# Design review: a minibinder for an Anaerostipes HD domain protein

The target was an HD domain protein from Anaerostipes.

Target sequence: MKRLLYITNHPEYQNAYRQIQDAEKERAFCLHDTGHFLAVSRIAYILVLEERLGVKKDVIYAAGFLHDIGRGKQYAEGIPHEEAGIRVATDILSESPYTTEERNTILLLLRSHRRPDSDKLSCLFGRADKLSRDCCNCKAREECYWPEEKKNNIYRY

Starting binder sequence: SPFAFLTERERRELAADPEIRELLRHIARHPRALRQLERAHAAARARGMSEDERIEGAADMIISLHN

The two are predicted to dock like this:
Amino acid sequence: MKRLLYITNHPEYQNAYRQIQDAEKERAFCLHDTGHFLAVSRIAYILVLEERLGVKKDVIYAAGFLHDIGRGKQYAEGIPHEEAGIRVATDILSESPYTTEERNTILLLLRSHRRPDSDKLSCLFGRADKLSRDCCNCKAREECYWPEEKKNNIYRY
Amino acid sequence: SPFAFLTERERRELAADPEIRELLRHIARHPRALRQLERAHAAARARGMSEDERIEGAADMIISLHN
Repeated sequence: MKRLLYITNHPEYQNAYRQIQDAEKERAFCLHDTGHFLAVSRIAYILVLEERLGVKKDVIYAAGFLHDIGRGKQYAEGIPHEEAGIRVATDILSESPYTTEERNTILLLLRSHRRPDSDKLSCLFGRADKLSRDCCNCKAREECYWPEEKKNNIYRY
Repeated sequence: SPFAFLTERERRELAADPEIRELLRHIARHPRALRQLERAHAAARARGMSEDERIEGAADMIISLHN
């Protein structure tokens, strides 16, 4: 995926990613790293295929890699991670090989993935984000406040 | 109070949402999460964010500490 490589090689992406890793050094669960971004991307693209939505793979993966990119600024500045992430993603995408329509789709997914009443694609992406948690093997399971019915106790994707 | 770094209005507005209120109880028992919330709030104040903006940022941070 050459267009995804543009994103992950971008200096702003690398800087924002490092900022997350520094802030999460001692975080016990639900880390926001490449493993998480890949899990969200893969699950979201499986769901896109199952629902026959016709969205390109590297558009979904761009959203997966960018959806939490604002968390470093959130930790450092106290602004909402969605707002911070939109700014970082907009800058990265501004001269990218993605079309204007594709950039708008990616940014919509970043804005809407936590909103339960959003459009079908955004709801699907938010579901993939929740499904990405490996609660079966979580080392912090006993400390986790999530009720058992909200945990991923079996692998669905 | 573990949330003394928040203003009275900030605490009241955050606690008005039942989901945020539950997450705050969890944060109160986890010193590392509490420190991260306090640092993020202090940074928002230092940047001159309004009280409304700080409430929005704190609500999102509270959720982010659990996601």

Every structure, gain, loss and neutral result described here was computed rather than measured.

## Trial 1: Arg32Leu/Asp60Leu/Ile63Gln

Against the starting design, which served as the first baseline, Arg32Leu/Asp60Leu/Ile63Gln was predicted to be very harmful. In binder helix 3, Arg32 had hydrogen-bonded to the backbone of target Glu26. In helix 4, Asp60 had hydrogen-bonded to target Gln74 and His81 and formed a salt bridge with target Arg114, which binder Ile63 only grazed. Leucine side chains cannot make such polar contacts, a plausible cost, but the variant could not be placed reliably on the target and no substitution was tested alone.

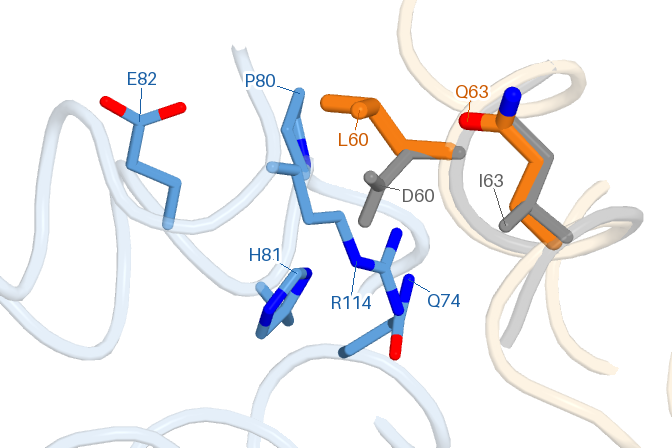
Asp60Leu and Ile63Gln are overlaid on the earlier pose, with old side chains in gray, new ones in orange, and target Gln74, Pro80, His81, Glu82 and Arg114 in blue. In every panel, a dashed line is a polar contact in that particular model; the text goes by what most predictions agree on, which may be fewer bonds.

## Trial 2: Ser64Asp

Ser64Asp was predicted to be strongly harmful. The serine, in binder helix 4, had hydrogen-bonded to target Arg71 and Gln74 and, through its backbone, to target Arg27. The substitution put a negative charge about one helical turn from binder Asp60, but without a dependable model of the complex, the cause of the loss remained unclear.

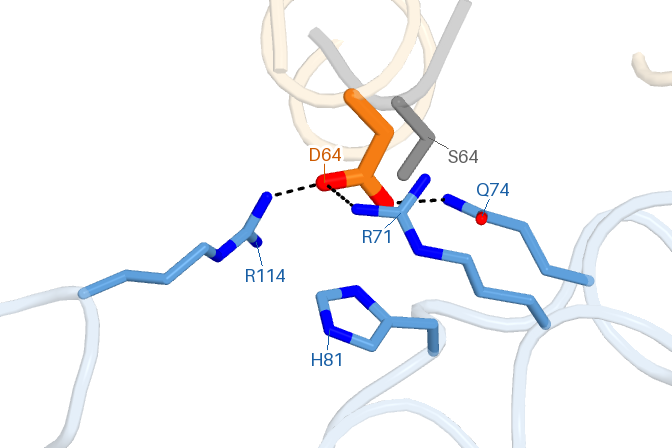
Ser64Asp is shown with target Arg71, Gln74, His81 and Arg114.

## Trial 3: Ala44Glu

The prediction for Ala44Glu, in binder helix 3, was a large harmful effect. Ala44 had shared a backbone-to-backbone hydrogen bond with target Glu77, and the variant found no well-defined binding position. Where the chains ran this close, a longer, acidic side chain may have been crowded or repelled by the target glutamate.

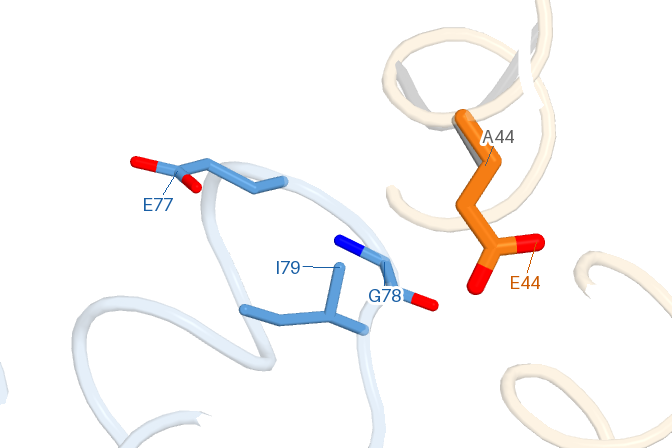
Ala44Glu is overlaid on the earlier pose beside target Glu77, Gly78 and Ile79.

## Trial 4: Arg32Tyr/Ala43Arg/Ile63Asp

Together, Arg32Tyr/Ala43Arg/Ile63Asp were predicted to be very harmful. Binder Arg32 had rested on target Glu26 and bonded to its backbone, binder Ala43 had lain against target Glu77, and binder Ile63 had brushed target Arg114. The new charges looked complementary to those last two target residues, yet no trustworthy complex emerged, and the damage could not be traced to one substitution.

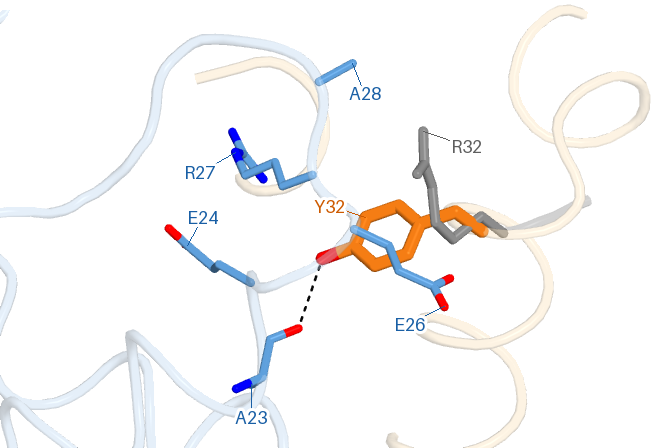
Arg32Tyr is shown with target Ala23, Glu24, Glu26, Arg27 and Ala28.

## Trial 5: Arg47Asn

Arg47Asn was predicted to be harmful. From binder helix 3, the arginine had lain against target Glu77 and formed a salt bridge with it. The shorter, neutral asparagine kept no lasting target contact, which probably explained the decline. Elsewhere, binder Met49 gained contact with target Gly78, while binder Asn67 lost its hydrogen bond to target Arg133.

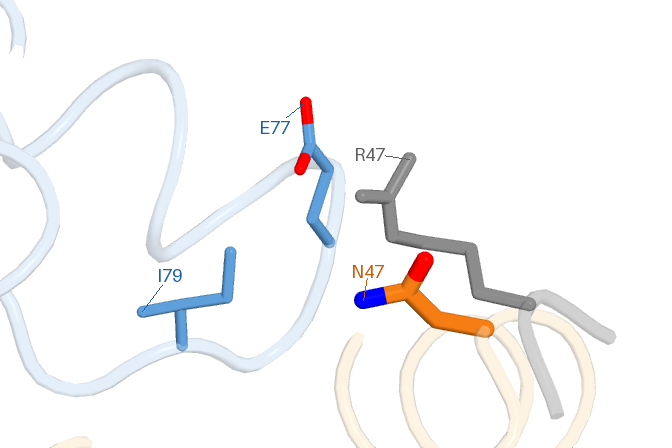
Arg47Asn is shown with target Glu77 and Ile79.

## Trial 6: Asp60Ser

Asp60Ser was predicted to be helpful and entered the baseline. The serine in binder helix 4 kept the hydrogen bond to target Gln74 and the packing against Pro80, but gave up the bonds to target His81 and the salt bridge with Arg114. Binder Gln36 gained packing against target Tyr75, and binder Asn67 lost its bond to target Arg133. These contacts did not readily explain the gain. Possibly the aspartate paid more to shed its water than its interactions returned.

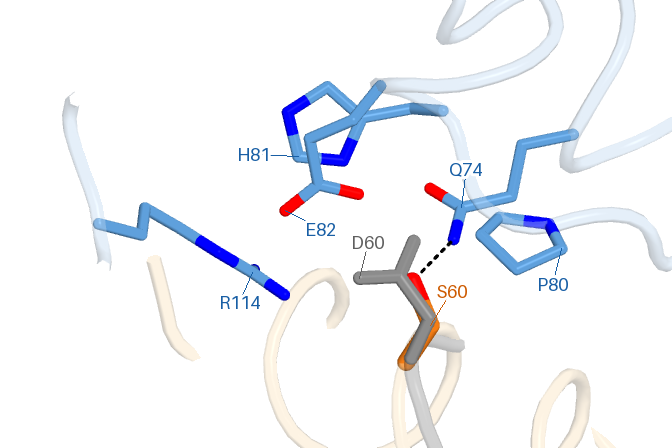
Asp60Ser is shown with target Gln74, Pro80, His81, Glu82 and Arg114.

## Trial 7: Ser64Asp

Repeated on the Ser60 baseline, Ser64Asp was again predicted to be very harmful. The serine had hydrogen-bonded to target Arg71 and Gln74. The aspartate formed salt bridges with target Arg71 and Arg114 and hydrogen bonds to Gln74 and His81, but it sat near the like-charged target Glu82 and lost the backbone bond to target Arg27. That loss may have reflected a poorly seated helix in this sequence. Repulsion from binder Asp60 could not be responsible, since that residue was gone.

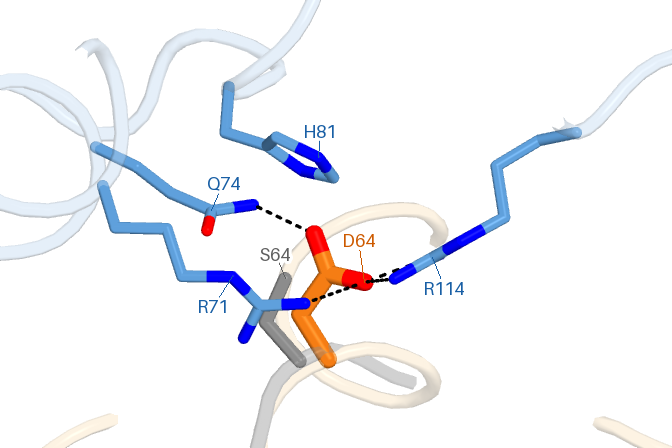
Ser64Asp is drawn among target Arg71, Gln74, His81 and Arg114.

## Trial 8: Ala33Met/Met61Leu/Ser64Asp

The combination Ala33Met/Met61Leu/Ser64Asp was predicted to be helpful, and all three substitutions were carried forward. In binder helix 3, Met33 reached target Phe29, where alanine had made no stable contact. In helix 4, Leu61 lay against target Gln74 and Tyr75, as methionine had. Binder Asp64 made the same contacts as in trial 7, still near target Glu82, but now retained the backbone bond to target Arg27. Binder Asn67 also regained its bond to target Arg133.

Because Ser64Asp alone had hurt the same baseline, the difference lay with Met33, Leu61 or both. Their hydrophobic packing may have seated the binder so that the aspartate could be accommodated.

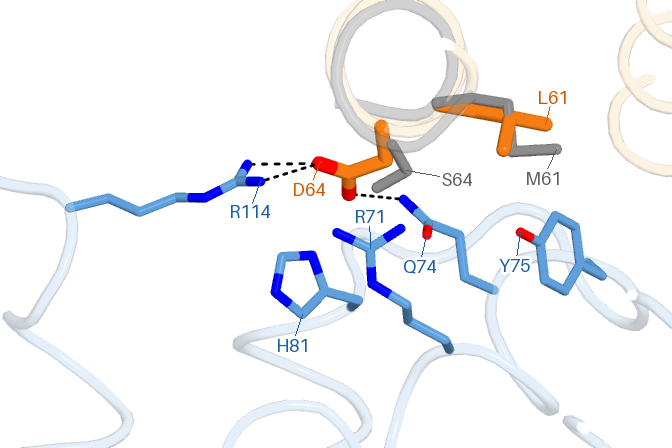
Ser64Asp and Met61Leu are shown with target Arg71, Gln74, Tyr75, His81 and Arg114.

## Trial 9: Arg35Gly/Ala43Trp/Asp64Leu

Relative to the new baseline, Arg35Gly/Ala43Trp/Asp64Leu was predicted to be severely harmful. It removed the charges that had paired binder Arg35 with target Glu26 and binder Asp64 with target Arg71 and Arg114. It also put a bulky ring where binder Ala43 had met target Glu77, and glycine tends to destabilize helices. Any of these could have contributed, as the modelled complex was too uncertain to interpret.

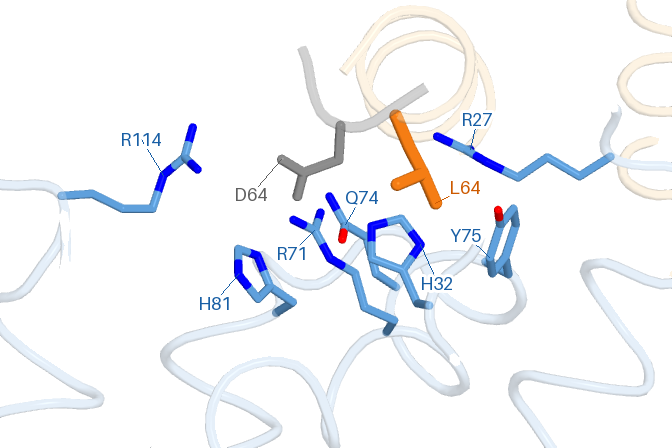
Asp64Leu is shown with target Arg27, His32, Arg71, Gln74, Tyr75, His81 and Arg114.

## Trial 10: His26Leu/Ser60Met/Leu65Tyr

For His26Leu/Ser60Met/Leu65Tyr, the predicted effect was very harmful. His26, in binder helix 2, had leaned on target Tyr145. Binder Ser60 had contacted target Gln74 and Pro80, and the backbone of binder Leu65 had bonded to target Arg27. Larger side chains at 60 and 65 might have crowded helix 4 away from the target, but there was no reliable pose to check this against.

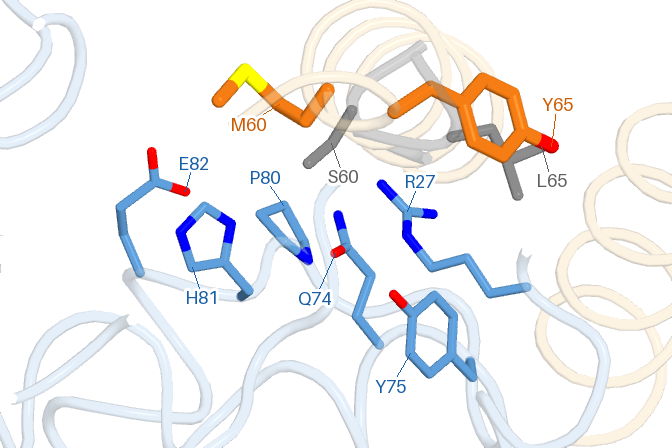
Ser60Met and Leu65Tyr are shown with target Arg27, Gln74, Tyr75, Pro80, His81 and Glu82.

## Trial 11: Arg47His/Ser60Thr/His66Gln

Arg47His/Ser60Thr/His66Gln was predicted to be highly harmful. Binder His47 still touched target Glu77 but lacked the salt bridge, and binder Thr60 stayed against target Pro80 without bonding to Gln74. Binder Gln66 preserved the histidine's contacts with target Tyr145 and Trp146 and added packing against the latter. Binder His26 gained a bond to the backbone of target Glu143, while binder Asp64 lost its backbone bond to target Arg27. The missing polar contacts were the likely cost, consistent with trial 5, though their shares could not be separated.

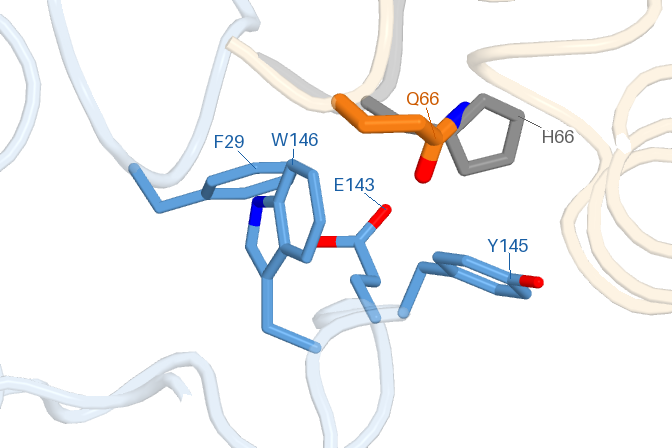
His66Gln is shown with target Phe29, Glu143, Tyr145 and Trp146.

## Trial 12: Phe3Tyr

Phe3Tyr was predicted to be harmless, leaving the design about level with the baseline, and was not kept. Neither residue at this binder loop position made a persistent target contact, so the added hydroxyl presumably had nothing to offer the interface.

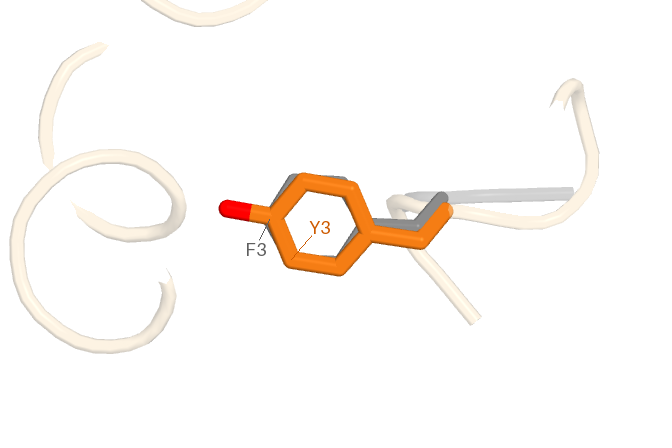
Phe3Tyr is shown with no target residue near enough to draw.

## Trial 13: Asp64Gln

On its own, Asp64Gln was predicted to be very harmful. The glutamine hydrogen-bonded to target Arg71 and packed against Arg71, Gln74 and His81. However, it lost the salt bridges to target Arg71 and Arg114, the hydrogen bonds to Gln74 and His81, and the backbone bond to Arg27. Neither relief from the like charge of target Glu82 nor new packing of binder Glu22 against target Tyr145 compensated. This suggested that the short, charged side chain mattered in this baseline.

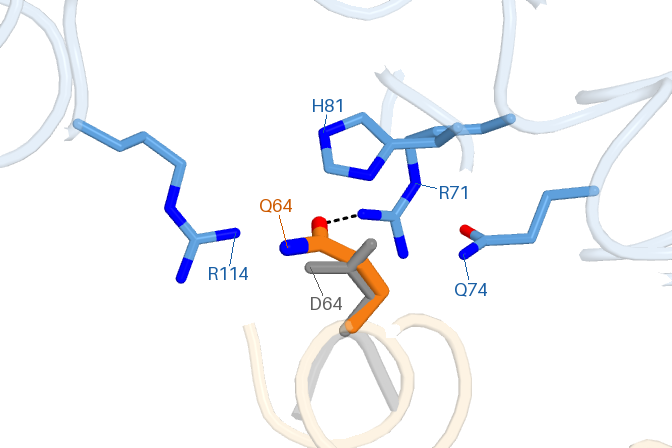
Asp64Gln is shown with target Arg71, Gln74, His81 and Arg114.

## Trial 14: Leu23Pro/Asp64Lys/His66Phe

Leu23Pro/Asp64Lys/His66Phe had a strongly harmful predicted effect. Binder Lys64 kept the backbone bonds but brought a positive charge beside target Arg71 and Arg114, probably turning attraction into repulsion. Binder Pro23 touched target Tyr145 as leucine had, though proline may have strained helix 2. Binder Phe66 spread over target Phe29, Glu143, Cys144 and Tyr145 but lost the backbone bond to Trp146. New contacts from binder His30 and Arg32 to target Glu143 did not rescue the combination.

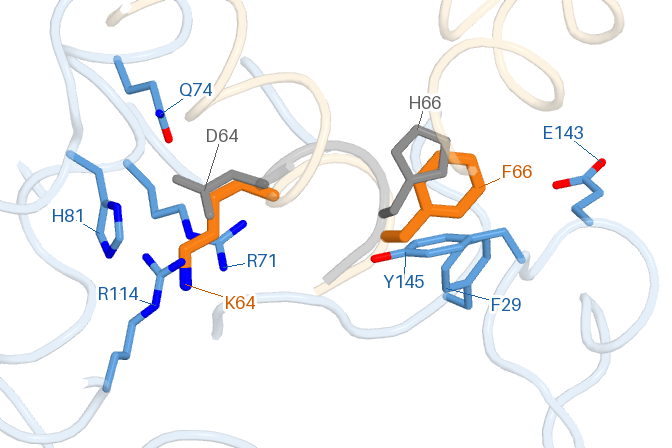
Asp64Lys and His66Phe are shown with target Phe29, Arg71, Gln74, His81, Arg114, Glu143 and Tyr145.

## Trial 15: Ala40Thr

Ala40Thr was predicted to be helpful and joined the baseline. The alanine in binder helix 3 had only skimmed target Gln74, Tyr75, Glu77 and Gly78. Threonine, which offers both a hydroxyl and a methyl group, hydrogen-bonded to the backbone of target Tyr75 and packed against that residue. Binder Met49 also gained contact with target Gly78. These gains apparently outweighed losing the bond from binder Gln36 to target Ala23 and the packing of binder Ala43 against target Glu77.

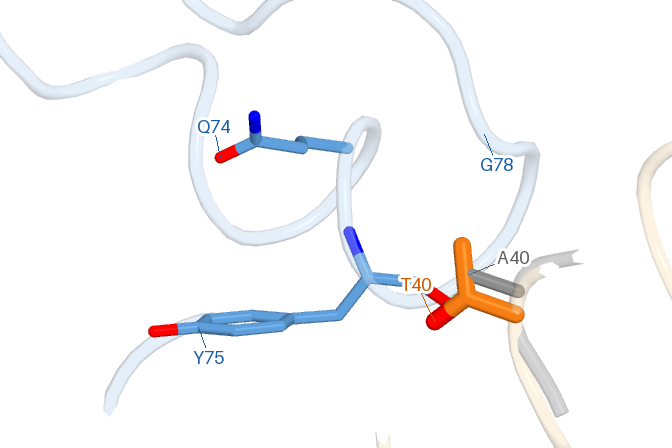
Ala40Thr is shown with target Gln74, Tyr75 and Gly78.

## Trial 16: Ala43Trp/Asp64Glu/Leu65Glu

Ala43Trp/Asp64Glu/Leu65Glu was predicted to be very harmful. The binder shifted on the target, and its Trp43 lay across target Gly78, Ile79, Pro80 and Glu83, whereas alanine had hardly touched the surface. Binder Glu64 kept the arginine salt bridges but none of the aspartate's other hydrogen bonds, and binder Glu65 lost the backbone bond to target Arg27.

Binder Glu19, Gln36 and Arg39 gained polar contacts with target Lys150, Gln74 and Tyr75, respectively. In exchange, binder Met33 left target Phe29, binder Arg35 lost its salt bridge to target Glu26, and binder Thr40 lost its bond to target Tyr75. Added bulk or length may have displaced the binder, but no substitution was isolated.

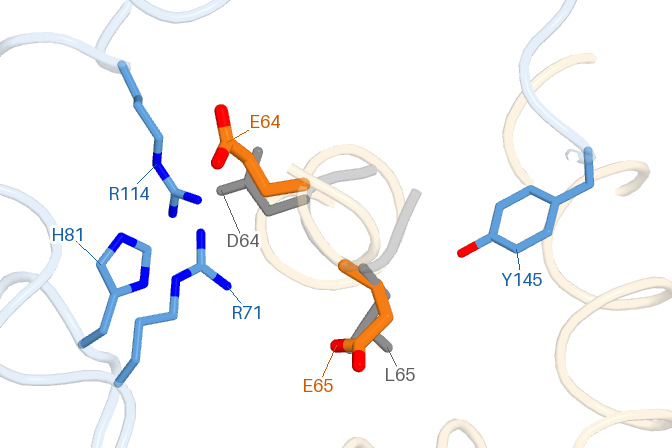
Asp64Glu and Leu65Glu are shown with target Arg71, His81, Arg114 and Tyr145, with the old binder overlaid on the new pose.

## The resulting design

The best design came from trial 15 and carried Ala33Met/Ala40Thr/Asp60Ser/Met61Leu/Ser64Asp. It was predicted to be far better than the start, with a confidently modelled interface.

Final binder sequence: SPFAFLTERERRELAADPEIRELLRHIARHPRMLRQLERTHAAARARGMSEDERIEGAASLIIDLHN

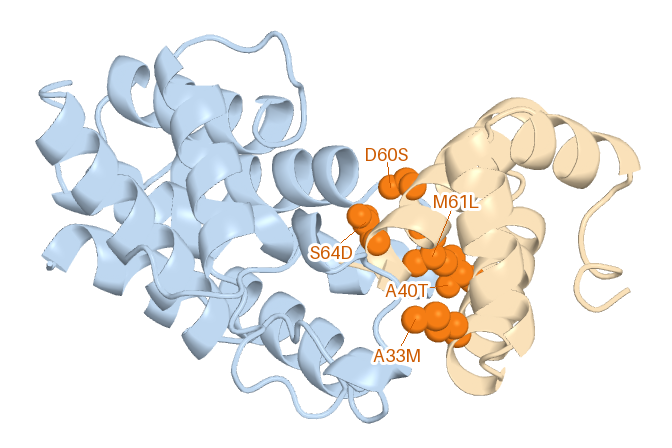
The whole final complex is shown with the target in pale blue, the binder in pale orange, and side chains that differ from the start as orange spheres.

## What the predictions favored

On binder helix 4, the predictions favored a small polar serine at 60 beside target Gln74 and Pro80, a hydrophobic residue at 61 against target Tyr75, and aspartate at 64 between target Arg71 and Arg114. That aspartate was conditional: it was very harmful alone and succeeded only alongside Met33 and Leu61, after which every variant replacing it fared much worse.

On binder helix 3, they favored threonine at 40 for the backbone of target Tyr75 and arginine at 47 for target Glu77, each supported by a single substitution. The best design also placed Met33 on target Phe29, Arg32 and Arg35 at target Glu26, and Leu23, His26 and His66 around target Tyr145, though these were not tested individually.

The predictions argued against glutamate at binder position 44, asparagine at 47 and glutamine at 64. Less certainly, because they came in combinations, they also disfavored a positive charge at 64 and larger side chains at 43 or 60. Extra salt bridges or packing were not enough in themselves, and every improved design kept the backbone hydrogen bond from binder position 64 to target Arg27.